Mutating an antibody Fv against a bacterial glyoxalase family protein

The target is a bacterial glyoxalase/bleomycin resistance protein/dioxygenase: MKRFHIALAVANLDDSIADYSRRLGQPPSAIVPGKYAMWRTDLLNFSINETPAQAGQLRHVGFEDDSAAAYSSSVDVNGLEWELFSAAEQDARIVSTYGKAVRSTPL

The starting Fv, with its heavy and light chains each numbered sequentially: VH: EVKLVESGGGLVKPGGSLKLSCAASGFTLSSFILSWVRQTADKRLEWVASINLVGTAFYSGSVKGRFTISRDIARNILYLQMSSLRSEDTAMYYCARTKLGSSGFEHWGQGTLVTVSS VL: DVVVTQTPLSLPVSLGDQASISCRSSEVVVDLDFDIHLEWYLQKPGQSPKLLIYKGRLPNPGVPDRFSGSGSGTDFTLKISRVEAEDLGVYYCFDSKYVPMKFGGGTKLEIK

A model of the two together, with the target as the first chain:
Amino acid sequence: MKRFHIALAVANLDDSIADYSRRLGQPPSAIVPGKYAMWRTDLLNFSINETPAQAGQLRHVGFEDDSAAAYSSSVDVNGLEWELFSAAEQDARIVSTYGKAVRSTPL
Amino acid sequence: EVKLVESGGGLVKPGGSLKLSCAASGFTLSSFILSWVRQTADKRLEWVASINLVGTAFYSGSVKGRFTISRDIARNILYLQMSSLRSEDTAMYYCARTKLGSSGFEHWGQGTLVTVSS
Amino acid sequence: DVVVTQTPLSLPVSLGDQASISCRSSEVVVDLDFDIHLEWYLQKPGQSPKLLIYKGRLPNPGVPDRFSGSGSGTDFTLKISRVEAEDLGVYYCFDSKYVPMKFGGGTKLEIK
């Protein structure tokens, strides 16, 4: 399974969650209150971080790929970072940093 | 070609006001985070203020309430309005623009000197 | 406010030496998307600062490959594998994750 990954900086997490959930047609797959949200659709891994000073900035792109053995990245000709990671690795990072409270509960 | 050119520095008395300008070319201001960074005589660098893509301003504690960052999108000019100036505000003031996809200041102007002295 | 600590404050070298500069932030500068909000700058005498390393490890275009950044969490290192005369100046790290953003105090790289 391979998803295209996009990471944005946002000003307000809750406002962004409401807006992006509407646009993507589903609630977030993971939320860390006041900090982070991520959606996994069939084709997309879309993540946001609440960093108001950087709001509106595209931070990086990449691929979520189940065959990826480890996180890696490279930089394209324009200086944009491209990441490669598995869904399991992304999930483990979220849990290890913020513990059990970071997983969204059923709504 | 990205260029940033600061102007408006000079000598000013304590309690005075000064407005700095940063003329930008080679990019659109609304597409990047813009900042003012100052350097004192001891070579320390201090982030002063930033304005994000939607125009929201952020300030260091040392200048909050006294300085205002703003931008004129139509003219492609960044401003720093300085009020209630103090001797510790004496510095070289740089305008800086972030790199695509990061918070790093990829482009800097040459700086404009502000001296606050009796 | 975060505190950013750079060591050493002065680093005398001979040309051709390896140099290593440390930067520590009082708060974690890595976010949940693996982005590192730590930058390195070089200011040569009479010039504006120039970006060397962004995202803690990525060289800015045009930066020679003798410069490398590494680290994680709160602790970061800039290394120069073989110092050249054009590398002399003051190096600054910058924590850009938190407001107010903070520079380190600087490290002067100079000839012994």

All structures and effects on binding here are computed predictions, untested by experiment.

1. What does light L32A, in CDR-L1, do to the starting design? The mutant is superior by the score and becomes the running best. Leucine lies against target Val32, Tyr36, Ile94, Thr97 and Tyr98; alanine gives up Val32 and Thr97 but adds Arg93. Light Asp31 and Asp33 lose salt bridges to target Arg59, while heavy Ser103 gains hydrogen bonds to target Gln54 and Arg59. The smaller side chain may let the antibody settle differently.

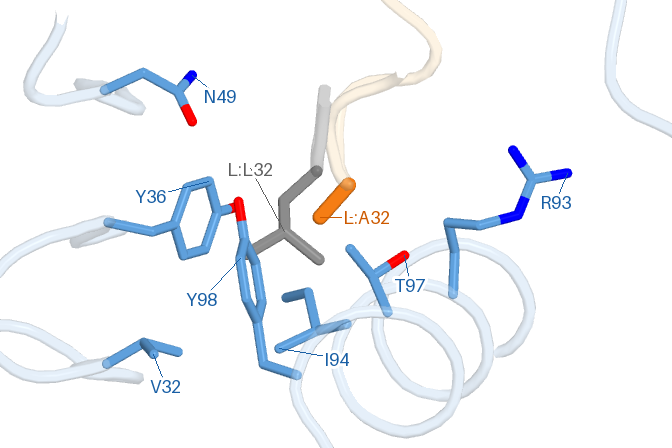
Light L32A, with the old side chain gray, the new one orange, and target residues including Tyr36, Ile94 and Tyr98 blue. These views use one predicted model apiece and draw its polar contacts as dashes; the text follows the consensus of the predictions, so the two can differ.

2. How does heavy G101N fare in CDR-H3? It is superior by the score and is carried forward. Glycine only grazes target Gln57, Leu58 and Arg59. Asparagine hydrogen-bonds to the backbone of target Leu58 and rests against Leu58 and Leu80, probably using space that glycine leaves empty.

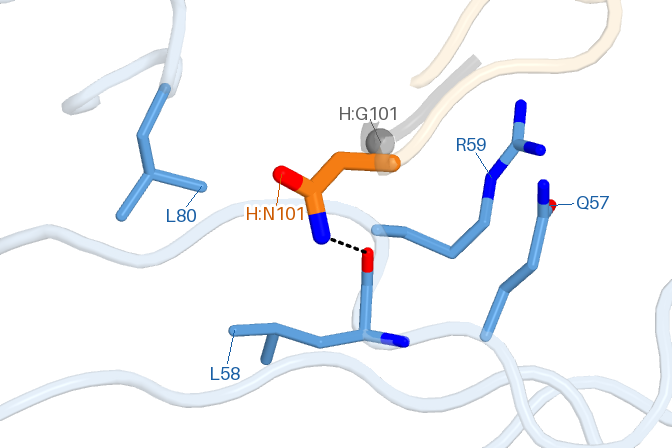
Heavy G101N with target Gln57, Leu58, Arg59 and Leu80.

3. What comes of light K97F in CDR-L3? It is about level with the running best, which stands. Lysine hardly reaches target Thr51 and Gln54, whereas the phenylalanine ring lies against Thr51. Alone, that contact appears to add little.

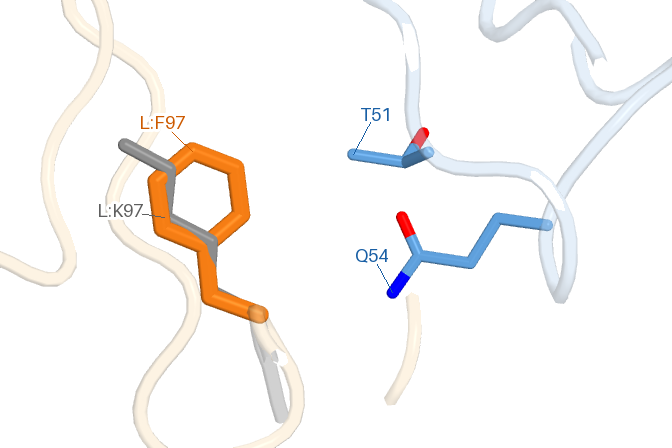
Light K97F with target Thr51 and Gln54.

4. What if light D31N removes a charge from CDR-L1? The score hardly moves, and the mutation is set aside. Both side chains touch target Asn49, and asparagine adds a hydrogen bond to it. Hydrogen bonds lost between heavy Ser103 and target Gln54, and between light Asp33 and target Tyr36, may offset the gain.

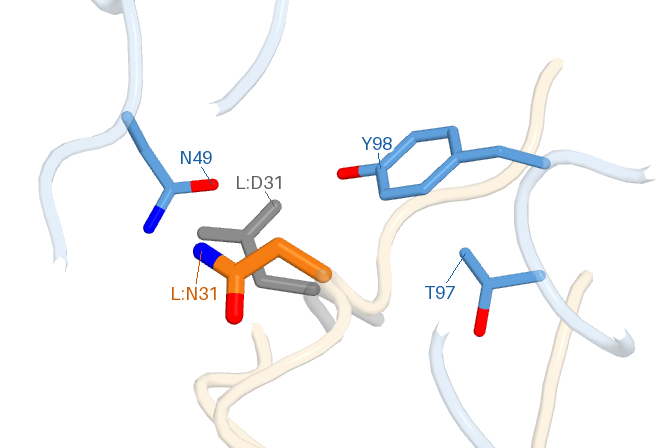
Light D31N with target Asn49, Thr97 and Tyr98.

5. How does CDR-H3 take heavy S103G? By the score, it is inferior to the running best. Serine hydrogen-bonds to target Gln54 and Arg59, while glycine has no hydroxyl and only brushes them, a likely reason for the decline. Heavy Leu53 also loses contact with target Gln57. Serine stays.

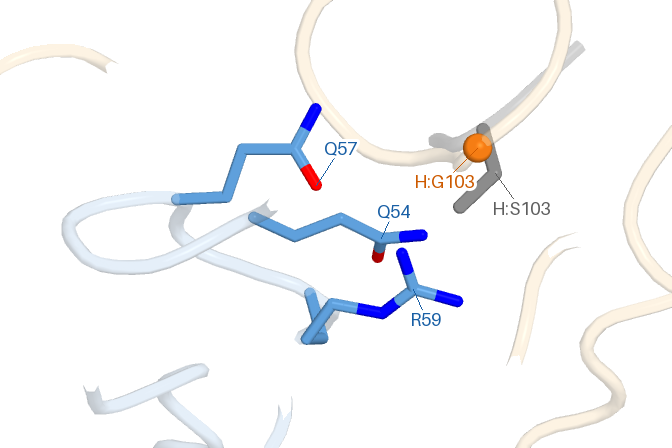
Heavy S103G with target Gln54, Gln57 and Arg59.

6. What happens when light D31N/K97F are made together? The pair is superior by the score, and both join the running best. As in the separate steps, light Asn31 adds a hydrogen bond to target Asn49, and light Phe97 turns a glancing contact with target Thr51 into packing. Neither suffices alone, so two small gains may be adding up.

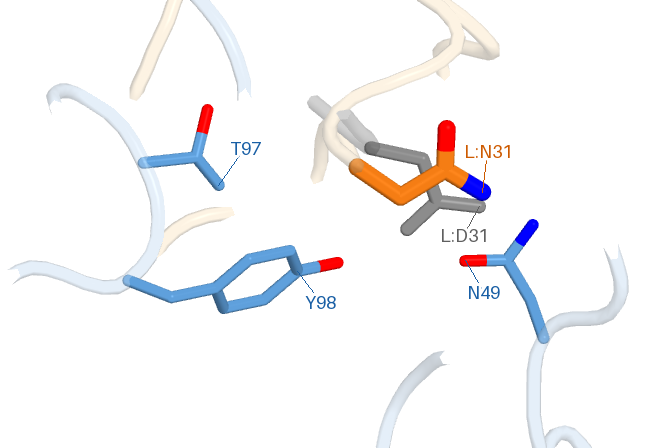
Light D31N, one of the pair, with target Asn49, Thr97 and Tyr98.

7. What does lengthening the amide with light N31Q do? The result is inferior by the score, so asparagine remains. Glutamine keeps both the packing and the hydrogen bond with target Asn49, so the contacts do not explain the drop.

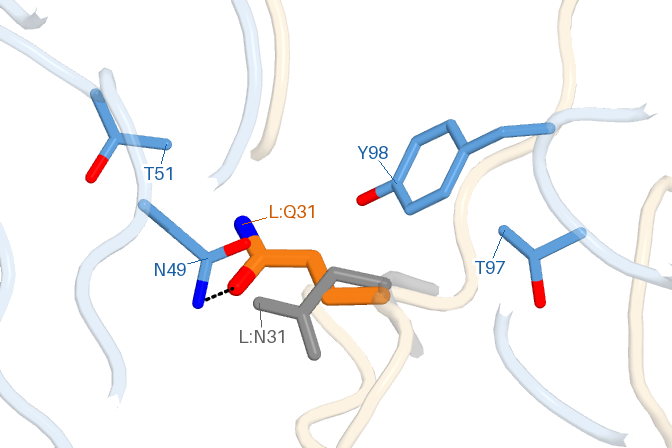
Light N31Q with target Asn49, Thr51, Thr97 and Tyr98.

8. How does heavy L53A/light N31S, shortening side chains in CDR-H2 and CDR-L1, compare? It is inferior by the score and is dropped. Alanine loses the leucine's packing against target Gly56 and Gln57, and serine loses the asparagine's hydrogen bond to target Asn49. Either loss could matter, and this step cannot separate them.

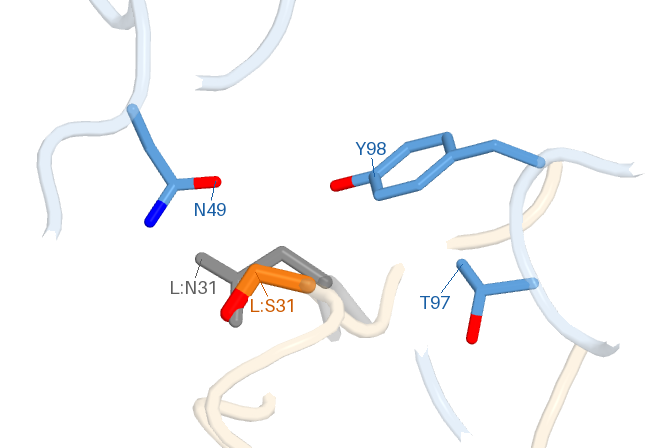
Light N31S with target Asn49, Thr97 and Tyr98.

9. What follows from light V99F in CDR-L3? This mutant is inferior to the running best by the score and is not kept. Valine skims target Ala53, and phenylalanine finds no lasting partner. The backbone hydrogen bond from light Ser96 to target Gln54 disappears, as does the packing of heavy Asn101 against target Leu58, suggesting that the bulky ring disturbs its surroundings.

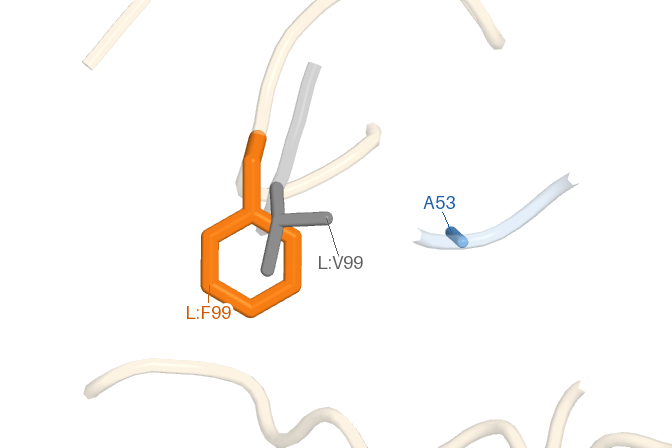
Light V99F with target Ala53.

10. What about heavy T98L, at the base of CDR-H3? The two designs are comparable by the score, and threonine stays. Either side chain makes only marginal contact with target Gln57, so the added hydrophobic surface seems to go unused.

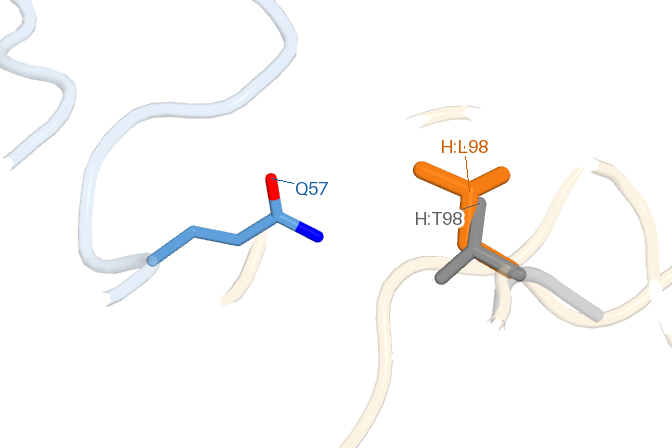
Heavy T98L with target Gln57.

11. What if light N31D/A32L restores the starting CDR-L1? The reversion is inferior by the score and is discarded. Aspartate loses the hydrogen bond to target Asn49, and leucine trades target Arg93 for Val32 and Thr97. Light Asp35 also ends up near the like charge of target Glu81. The result agrees with steps 1 and 6, though each mutation's share is unknown.

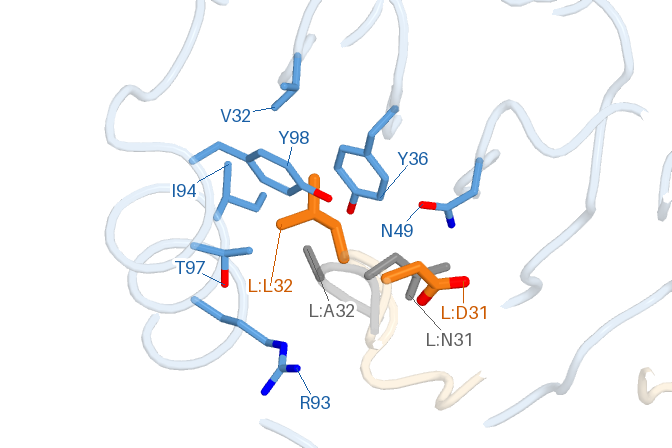
Light N31D/A32L with target residues including Val32, Tyr36, Asn49 and Arg93.

12. How does heavy F58L, in CDR-H2, turn out? It roughly ties the running best, which keeps phenylalanine. The ring covers target Pro52 and Ala53, while leucine covers only Pro52. Other contacts shift both ways, including a new backbone hydrogen bond between heavy Leu53 and target Ala55. An aromatic ring seems optional here.

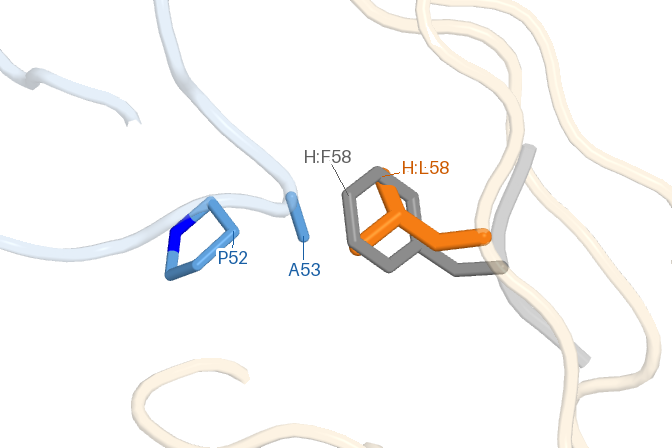
Heavy F58L with target Pro52 and Ala53.

13. Where does heavy L53S/light D33K lead? By the score it is far inferior, and neither mutation is kept. Serine gives up the leucine's packing against target Gly56 and Gln57. Lysine abandons the aspartate's hydrogen bonds to target Ser47 and Asn49 and its contact with His60, lying instead against target Gln90, near positively charged Arg93. Lost contacts and charge repulsion plausibly contribute, but neither mutation is tested alone.

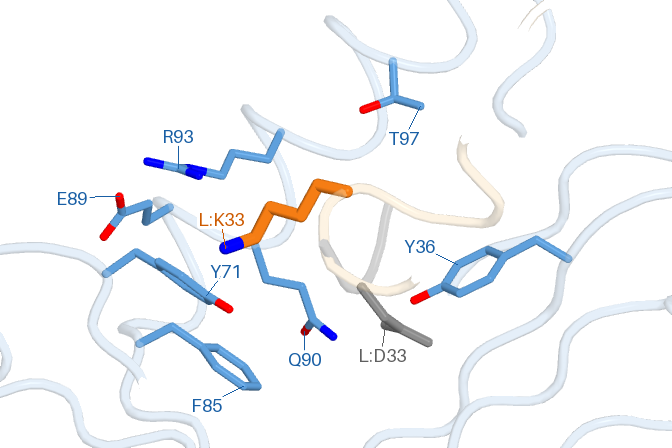
Light D33K with target residues including Tyr36, Gln90 and Arg93.

14. What is the effect of light A32Q? It is far inferior to the running best by the score, so alanine stays. Glutamine still meets target Tyr36, Ile94 and Tyr98 but loses Arg93. That modest change hardly explains so large a fall; a long polar side chain may fit poorly among these largely hydrophobic neighbors.

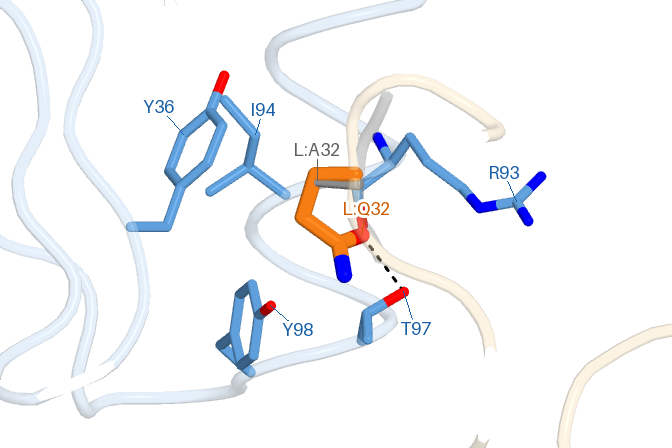
Light A32Q with target Tyr36, Arg93, Ile94, Thr97 and Tyr98.

15. How does light V99L compare? The score is essentially unchanged, and valine is retained. Leucine, like valine, only brushes target Ala53. The position appears to tolerate this small increase in size more readily than a ring.

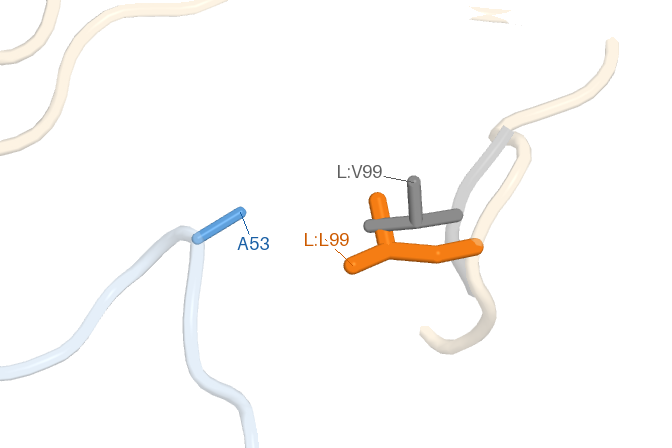
Light V99L with target Ala53.

16. What does heavy S103P do in CDR-H3? It proves inferior by the score and is not adopted. Proline lies against target Gln54 and Arg59 but lacks serine's hydrogen bond to Arg59, and heavy Leu53 loses contact with target Gln57. Glycine incurs those same losses, which suggests that the hydroxyl helps organize this region.

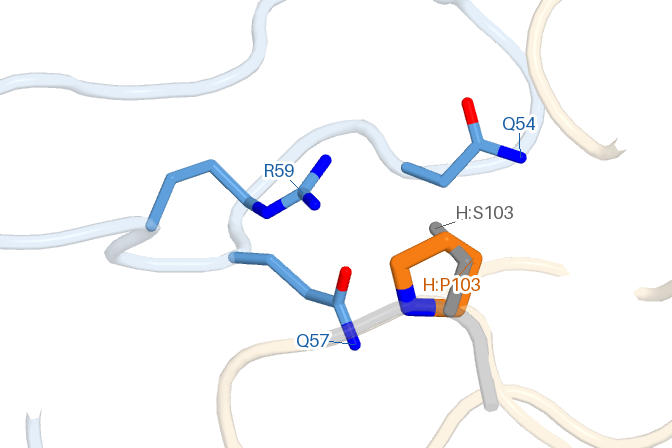
Heavy S103P with target Gln54, Gln57 and Arg59.

The best design overall comes from step 6 and carries heavy G101N and light D31N/L32A/K97F. It is far superior to the start by the score, and its interface is predicted with confidence.

Its sequence is: VH: EVKLVESGGGLVKPGGSLKLSCAASGFTLSSFILSWVRQTADKRLEWVASINLVGTAFYSGSVKGRFTISRDIARNILYLQMSSLRSEDTAMYYCARTKLNSSGFEHWGQGTLVTVSS VL: DVVVTQTPLSLPVSLGDQASISCRSSEVVVNADFDIHLEWYLQKPGQSPKLLIYKGRLPNPGVPDRFSGSGSGTDFTLKISRVEAEDLGVYYCFDSFYVPMKFGGGTKLEIK

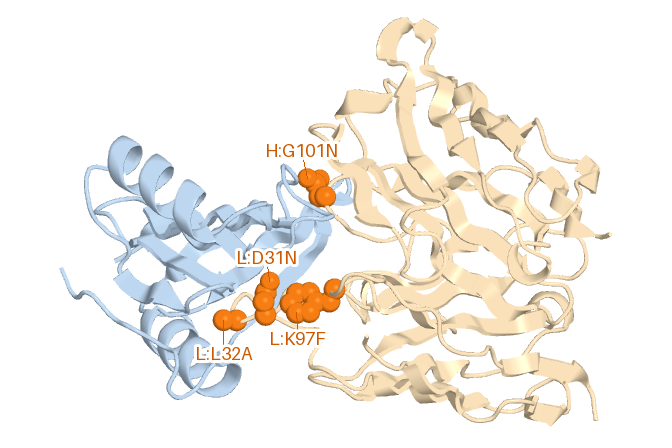
The whole final complex, with the target pale blue, the binder pale orange, and side chains that differ from the start as orange spheres.

Against this target, the predictions favor compact side chains and well-placed hydrogen bonds. In CDR-L1, that means alanine at light 32 against target Tyr36, Arg93, Ile94 and Tyr98, and asparagine at light 31 bonding to target Asn49, the latter paired with light Phe97 of CDR-L3 against target Thr51. In CDR-H3, they favor heavy Asn101 reaching the backbone of target Leu58, and heavy Ser103 bonding to target Arg59.

Heavy Leu53 and light Asp33 look worth keeping, though each is changed only alongside another mutation. The modeled interface also includes salt bridges from light Asp35 to target Arg59 and from light Lys55 and Arg57 to target Glu81, which no step tests directly. Leucine makes little difference at heavy 58, heavy 98 or light 99. The predictions disfavor leucine and especially glutamine at light 32, glutamine at light 31, phenylalanine at light 99, glycine or proline at heavy 103, and lysine at light 33 combined with serine at heavy 53.